Mutating a nanobody against arsenate reductase

The target is arsenate reductase from Pseudomonadota: MSYTILHNPNCSTSRKGLDLLKEAGVEPEVRKYMNATERLSVEELKDIAKMMGGVSPRAFMRAKDAPAAGIDADSSDEAIFEAMAENPKLIQRPIGIKGKKAVLGRPPEDLLKLV

The starting nanobody, numbered sequentially along its chain like the target: QVQLVESGGGLVQAGDSLRLSCAASGRTSRLYVMAWFRQAPGKEREFVAAINDFVRRTYYADSVRGRFTISKDNAKNTVNLRMNSLKSEDTAIYYCAAEDFVDIDDVYDPKQYKYWGQGTQVTVSS

Here is the predicted structure of the unmutated complex.
Amino acid sequence: MSYTILHNPNCSTSRKGLDLLKEAGVEPEVRKYMNATERLSVEELKDIAKMMGGVSPRAFMRAKDAPAAGIDADSSDEAIFEAMAENPKLIQRPIGIKGKKAVLGRPPEDLLKLV
Amino acid sequence: QVQLVESGGGLVQAGDSLRLSCAASGRTSRLYVMAWFRQAPGKEREFVAAINDFVRRTYYADSVRGRFTISKDNAKNTVNLRMNSLKSEDTAIYYCAAEDFVDIDDVYDPKQYKYWGQGTQVTVSS
């Protein structure tokens, strides 16, 4: 199974996560989800939440960006998924995906749990 | 404008338990993140625990994990820190801090918090 990293090159934690995978001998497929042609769909985001163990999207949401995306404490999971698809900055990074499992790389060493 | 008032500190013996409380008043709407920091004499203020209701997550410093429990009573706008199995190393002034939004990696950084209480002393004797 290939390893995919959802990556933002402008994020130091995301860069560290990618470096850790390479140091461990993993050459992941890199998805730069901030790019218009590589953005995550609502369906993909729901799959990620499922692969993390059936979590709320709040588990991989950037809280400081939520107000600008129209998300508050009472917003539904569906509203958050829709907001993430429209505003990819709202997605916390990096995220590792391998097979049917996903992990948030915070700290970035957590990406190695799927290796 | 948010005011934080800590209570529950005191002198205890090693192995004892203690419960700290922090009551928030003023503009408490959207006050999603509440944290405890502590400062021993001659040391920098260090992170103890936080609760972030916006992302529904709790955080603990490694030195207190398994011994301390943070919880929040939203009806009373109060955060509590139950401290079990206290050690002399836990002796410090404990500060309550709060902020509207703090990202996952930033909860540990005291510079992220705008609102602070005046602190409550916890002293653990051998």

All structures and effects on binding described here are computer predictions, not measurements.

1. The first variant is R56→S, in the nanobody's CDR2. R56 lies against the target's R58, which puts two positive charges close together. The mutation is expected to reduce affinity sharply, and the model can no longer place the nanobody reliably. Removing a repulsion looks sensible on paper, but the long arginine side chain probably supplies contact that a small serine cannot.

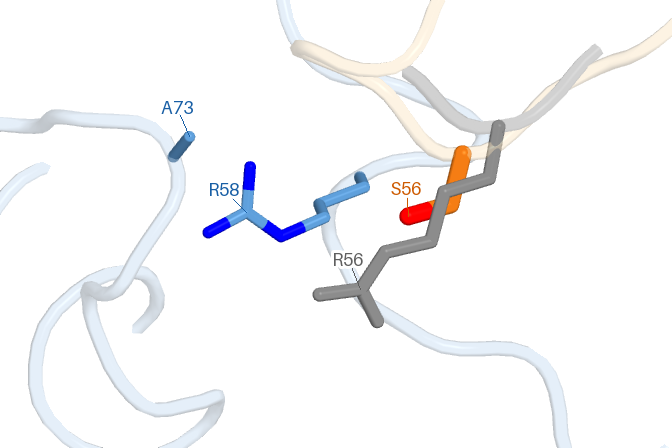
Close-up of R56→S near target R58 and A73, with the old side chain in gray, the new one in orange and target residues in blue. Each close-up shows one of several predicted models, with close polar atoms joined by dashes; a bond that most other predictions lack is treated as absent in the text.

2. F54→L + D103→S + I104→V combines one CDR2 mutation with two in CDR3. F54 makes a backbone hydrogen bond to target R58 and rests on M61, A63, A66, I71, D72 and A73. D103 hydrogen-bonds to the backbone of target A63 and K64, while I104 only grazes target A59 and L104. This variant is predicted to bind far more weakly, with no trustworthy binding mode. All three side chains shrink and an acidic hydrogen-bond acceptor goes, but their shares of the loss cannot be separated.

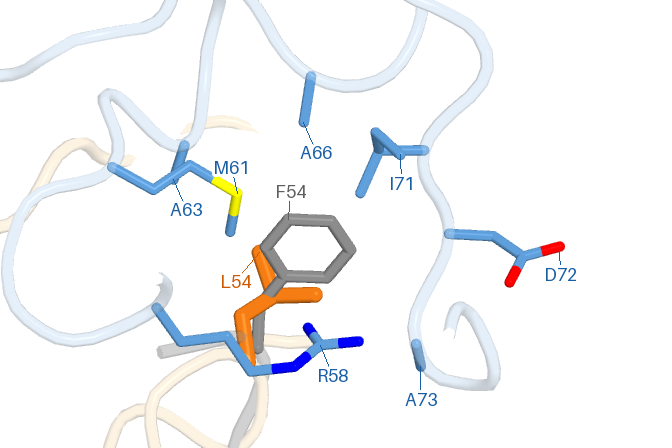
F54→L overlaid on the earlier design's pose, with target R58, M61, A63, A66 and I71 to A73.

3. D103→E lengthens the CDR3 aspartate that touches target K64 and hydrogen-bonds to the backbone of A63 and K64. Predicted affinity decreases steeply, and no dependable complex emerges. The charge is unchanged, so geometry is the likely problem. Backbone groups have little freedom to follow a partner, and one extra methylene may carry the carboxylate out of position.

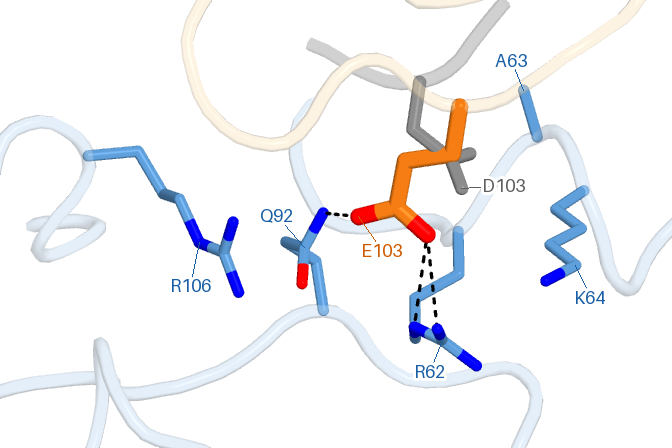
D103→E beside target R62, A63, K64, Q92 and R106.

4. Next is Y32→F + F54→L + D105→E. Y32, in CDR1, contacts target A73, F54 covers the patch around M61 and I71, and D105, in CDR3, forms a salt bridge with target R106. The modelled interaction gets much weaker, leaving the nanobody's position uncertain. Each swap is conservative, yet together they remove a hydroxyl, a ring and the original spacing of a charge. F54→L is shared with variant 2, but it is never tested alone and cannot be singled out.

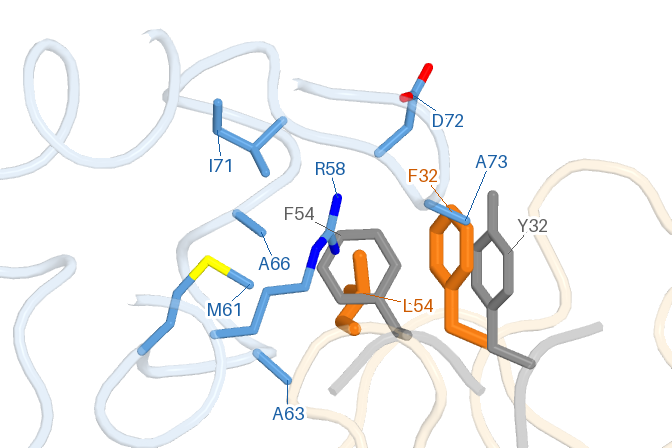
F54→L and Y32→F with target R58, M61, A63, A66 and I71 to A73.

5. F101→Y adds a hydroxyl to a CDR3 ring that sits against target A63, K64 and P67. The mutation is predicted to be helpful, and this variant becomes the current lead. Tyrosine touches the same residues as phenylalanine, so the contacts do not explain the gain. A polar tip may simply suit a spot that borders a lysine.

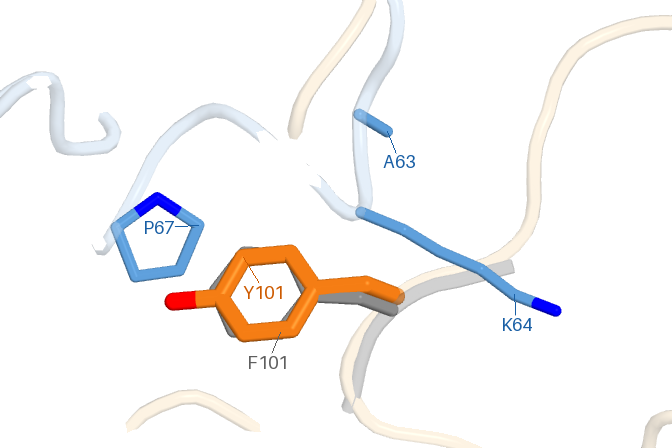
F101→Y next to target A63, K64 and P67.

6. F54→W + V102→D + D105→W is made on the Y101 lead. F54 still occupies its broad patch, V102 in CDR3 brushes target A63 and K64, and D105 lies against target R106. The combination is predicted to be very harmful, and the model settles on no convincing arrangement. Two bulky indoles could crowd the interface, and the negative charge shifts from position 105 to a formerly nonpolar site. Any of these could be responsible.

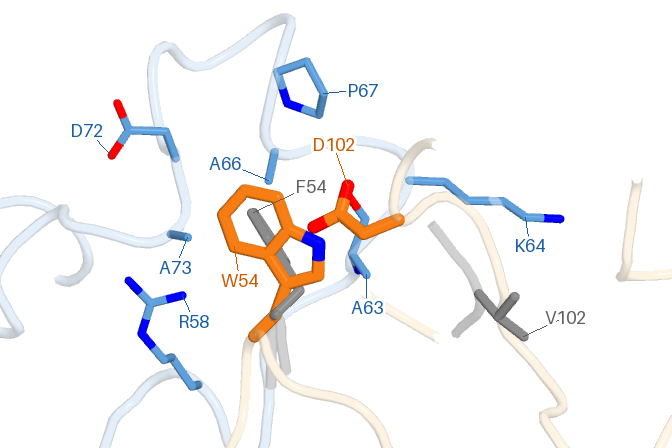
F54→W and V102→D overlaid on the earlier design's pose, with target residues including R58, A63, K64, P67 and D72.

7. F54→I replaces the CDR2 ring that spans target M61, A63, A66 and I71 to A73 with a smaller, branched side chain. It is expected to enhance affinity, so the current lead now carries I54 and Y101. I54 keeps the backbone hydrogen bond to target R58 but otherwise touches only A63 and D72. Meanwhile, the nanobody's I104 gains contact with the target's L104. A compact hydrophobic residue may let the loops seat better, which would explain how a smaller footprint at one position can benefit the whole interface.

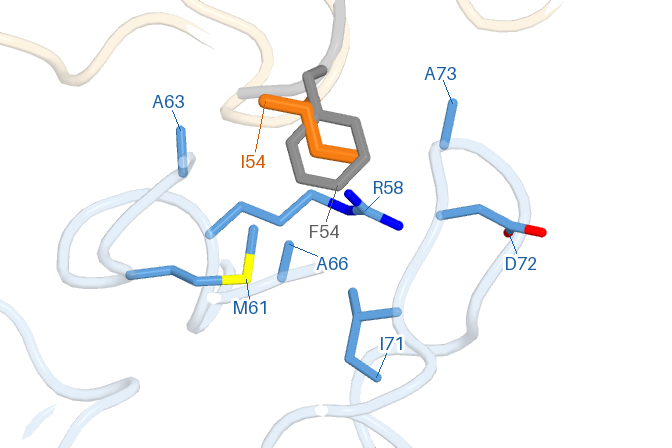
F54→I among target R58, M61, A63, A66 and I71 to A73.

8. Y101→R + V102→I + Q112→K makes three mutations in CDR3. Y101 rests on target A63, K64 and P67, V102 only skims A63 and K64, and Q112 hydrogen-bonds to K64. The variant is predicted to bind much more tightly, and all three mutations pass into the current lead. The nanobody shifts on the target: I102 now sits against P67 and D72, while neither R101 nor K112 holds a persistent contact. In CDR2, I54 trades target A63 and D72 for A73, and V55 picks up M61. R56 gains the target's S56 and gives up a hydrogen bond to the A73 backbone. Isoleucine against a proline ring is a plausible hydrophobic gain, but the other two mutations may be what allows the shift, so the credit belongs to the set.

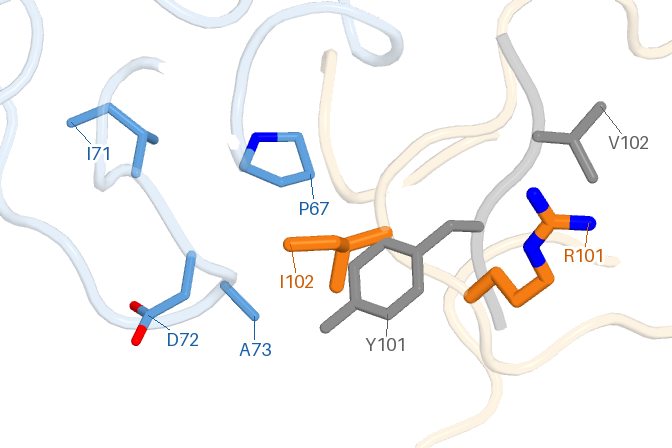
V102→I and Y101→R with target P67, I71, D72 and A73, the old binder overlaid on the new pose.

9. R30→W changes a CDR1 arginine that, in the current lead, forms a salt bridge with target D74. Predicted affinity decreases greatly, and the complex cannot be modelled with confidence. Tryptophan offers plenty of surface but no positive charge, so it is probably a poor partner for an aspartate on a target loop.

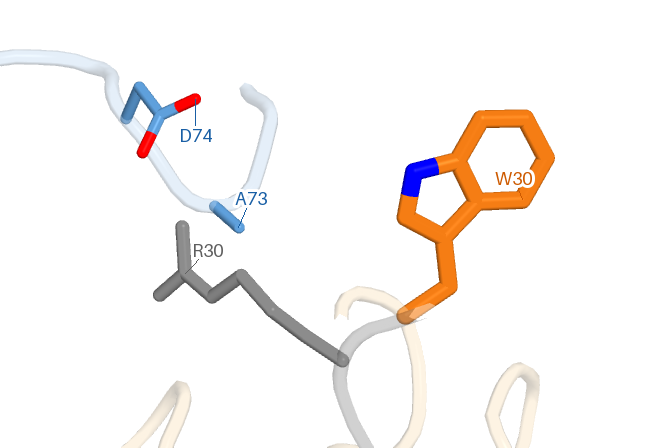
R30→W overlaid on the earlier design's pose, near target A73 and D74.

10. D103→E is tried again, now in the shifted arrangement where D103 lies against target K64 and P67. The modelled interaction gets far weaker. E103 does form a salt bridge with target R62 and stays on K64, but it leaves P67, and the nanobody's D105 loses its own contact with R62. The longer side chain seems to gain a partner at its neighbor's expense. Together with variant 3, this suggests that aspartate's short reach matters in both arrangements.

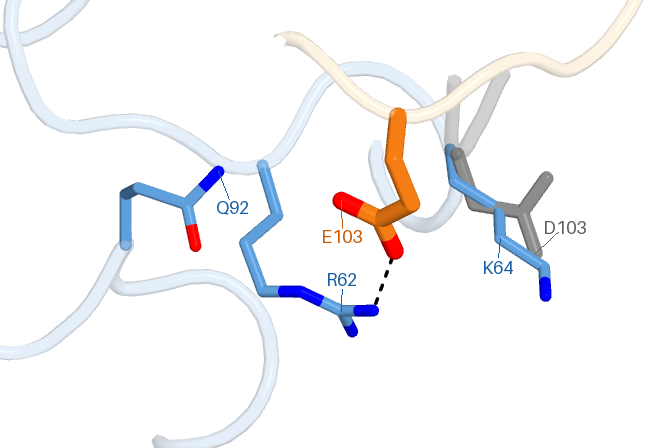
D103→E with target R62, K64 and Q92, the old binder overlaid on the new pose.

11. R30→G + D103→E + I104→P alters the salt-bridge partner of target D74, the aspartate beside K64 and P67, and an isoleucine that hardly reaches A63. These mutations are expected to reduce affinity severely, and no reliable placement is found. D103→E alone already causes a large predicted loss. Dropping the R30 charge and constraining the CDR3 backbone with proline may add to it, though this variant cannot show that.

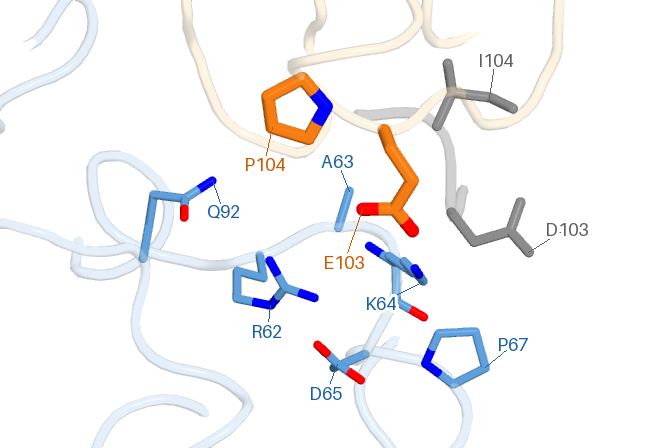
D103→E and I104→P overlaid on the earlier design's pose, with target R62 to D65, P67 and Q92.

12. I104→Y puts an aromatic ring at a CDR3 position that has only a glancing contact with target A63. The variant is predicted to bind much more weakly. Y104 makes no more contact than isoleucine did, and the neighboring D105 again comes away from target R62. The effect is probably indirect, with residue 104 helping to shape the loop that presents D103 and D105.

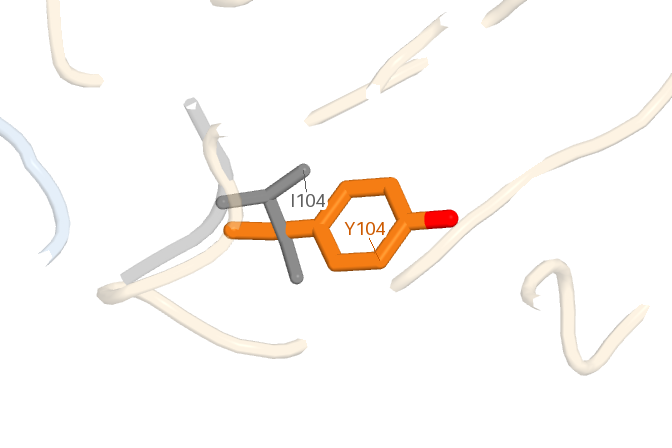
Close-up of I104→Y, with no target residue near enough to be drawn.

13. I54→Q + V55→Y + I102→Y replaces three aliphatic residues. I54 contacts target A73 and hydrogen-bonds to R58 through the backbone, V55 lies on M61 and A63, and I102 on P67 and D72. The set is predicted to be strongly harmful, and the binding mode becomes unclear. A polar amide and two large rings may fit badly where compact hydrophobic side chains sat, although the individual effects are unknown.

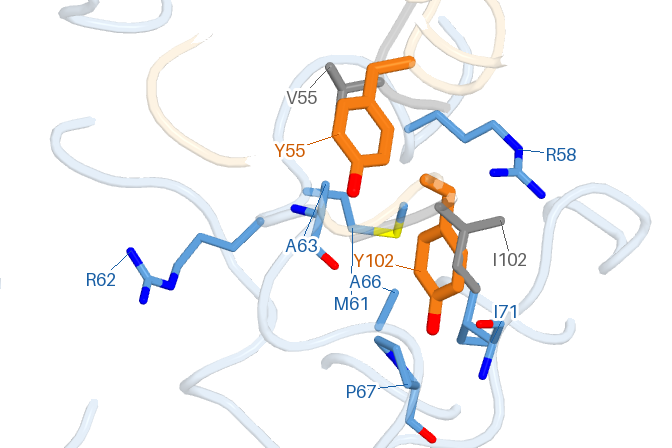
V55→Y and I102→Y overlaid on the earlier design's pose, with target residues including M61, A63, P67 and I71.

14. I54→F + R101→F + I102→L restores two starting phenylalanines and changes the branching at position 102. In the current lead, I54 meets target R58 and A73, R101 has no lasting partner, and I102 meets P67 and D72. Predicted affinity decreases by a wide margin. The nanobody shifts, and F54 recovers most of its old patch, but F101 and L102 only brush target A63. V55 moves from M61 and A63 to R58, and R56 leaves the target's S56 to regain its hydrogen bond to the A73 backbone. I104 also reaches target R106. This looks like a partial return to the earlier arrangement, and the new contacts apparently do not make up for those lost at positions 55 and 102.

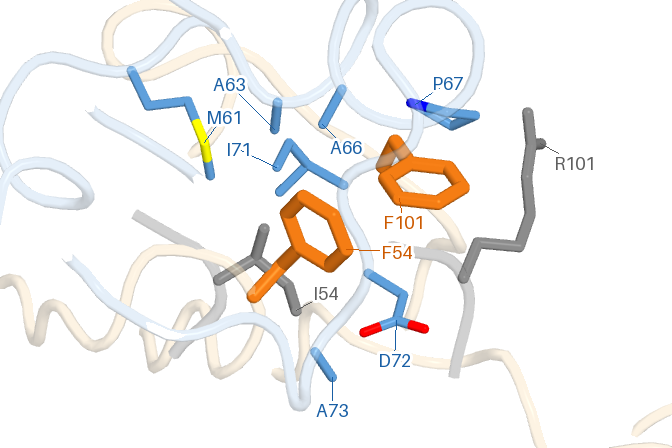
I54→F and R101→F with target M61, A63, A66, P67 and I71 to A73.

15. R57→I changes a CDR2 arginine that lies along the target's L104 and hydrogen-bonds to the backbone of its R106. The mutation is expected to reduce affinity drastically, and the model gives no credible complex. Isoleucine might seem a good match for leucine, but it is shorter than arginine and its side chain cannot donate a hydrogen bond. This site appears to need both the reach and the polar end.

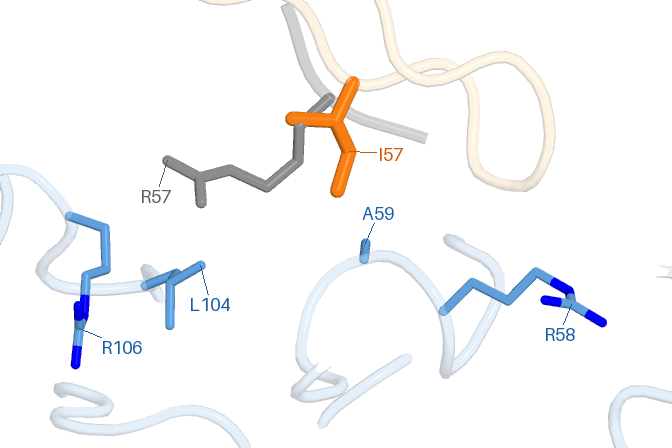
R57→I overlaid on the earlier design's pose, with target R58, A59, L104 and R106.

16. In V55→I + D103→Y + I104→V, the old residues contact target M61 and A63 (V55), K64 and P67 (D103) and, faintly, A63 (I104). The modelled interaction gets a great deal weaker, with no well-defined placement. Swapping a small acid beside a lysine for a bulky neutral ring is the most obvious suspect, given that even glutamate is poorly tolerated there. The two subtler mutations are not cleared, however.

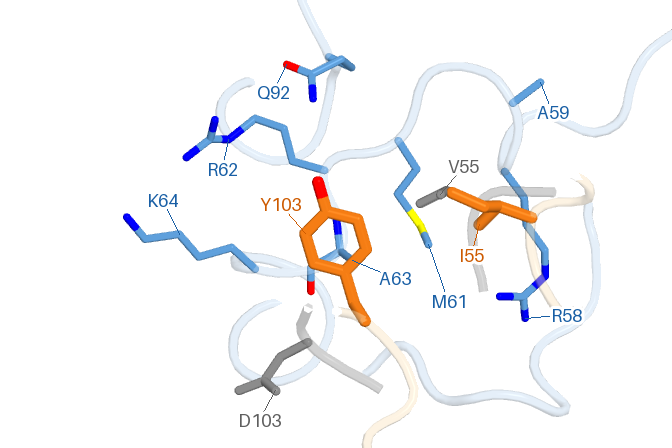
V55→I and D103→Y overlaid on the earlier design's pose, with target residues including M61, R62, A63 and K64.

17. R56→K exchanges one long, basic CDR2 side chain for another. R56 touches the target's S56 and R58, close to the latter's positive charge. The mutation is predicted to be harmless, with essentially no gain either, and the current lead keeps R56. K56 contacts the same target residues. Set beside the serine in variant 1, this suggests that a long side chain matters more than the guanidinium group itself.

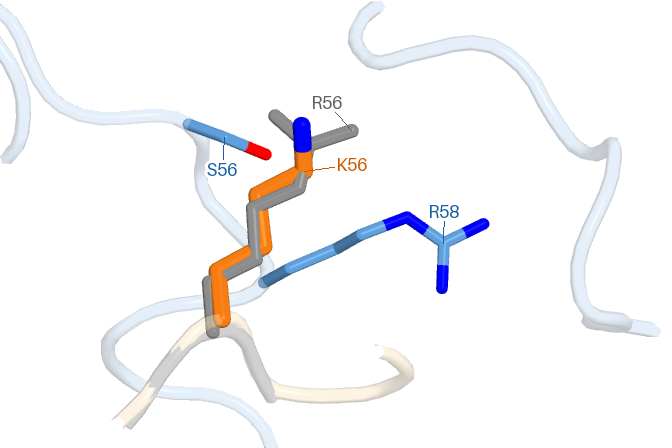
R56→K beside target S56 and R58.

The best design overall is variant 8, which differs from the start by F54→I + F101→R + V102→I + Q112→K. It is predicted to bind much more tightly than the starting nanobody, and its interface is modelled with confidence.

Its sequence is: QVQLVESGGGLVQAGDSLRLSCAASGRTSRLYVMAWFRQAPGKEREFVAAINDIVRRTYYADSVRGRFTISKDNAKNTVNLRMNSLKSEDTAIYYCAAEDRIDIDDVYDPKKYKYWGQGTQVTVSS

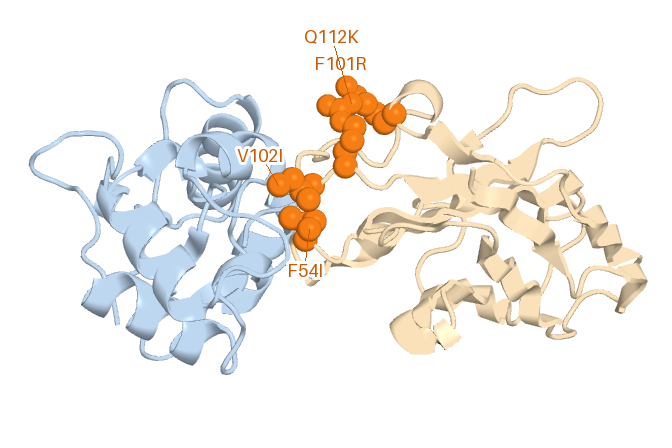
The whole final complex, with the target in pale blue, the nanobody in pale orange and the side chains that differ from the start as orange spheres.

For this target, the predictions favor compact hydrophobic side chains on the surface formed by its M61, A63, P67, D72 and A73. The nanobody supplies these with I54, V55 and I102, while I54 also keeps a backbone hydrogen bond to target R58 and Y32 adds contact with A73. Around them, the predictions favor R30 opposite target D74, arginine or lysine at position 56 against target S56 and R58, and R57 reaching target L104 and the R106 backbone.

In CDR3, short acidic side chains are preferred next to the target's basic loop. D103 sits by target K64 and P67, while D105 lies along R62 to K64 and hydrogen-bonds to the A63 and K64 backbone. I104, R101 and K112 are worth keeping despite little direct contact, although the evidence for the last two comes only from combined mutations.

The predictions argue against lengthening D103, putting tyrosine at 104, shortening residue 56 to serine, or replacing R30 or R57 with a hydrophobic residue. Less directly, they also disfavor aromatic rings at 54, 55 and 102. An extra salt bridge or a larger footprint is no gain if it costs neighboring residues their contacts.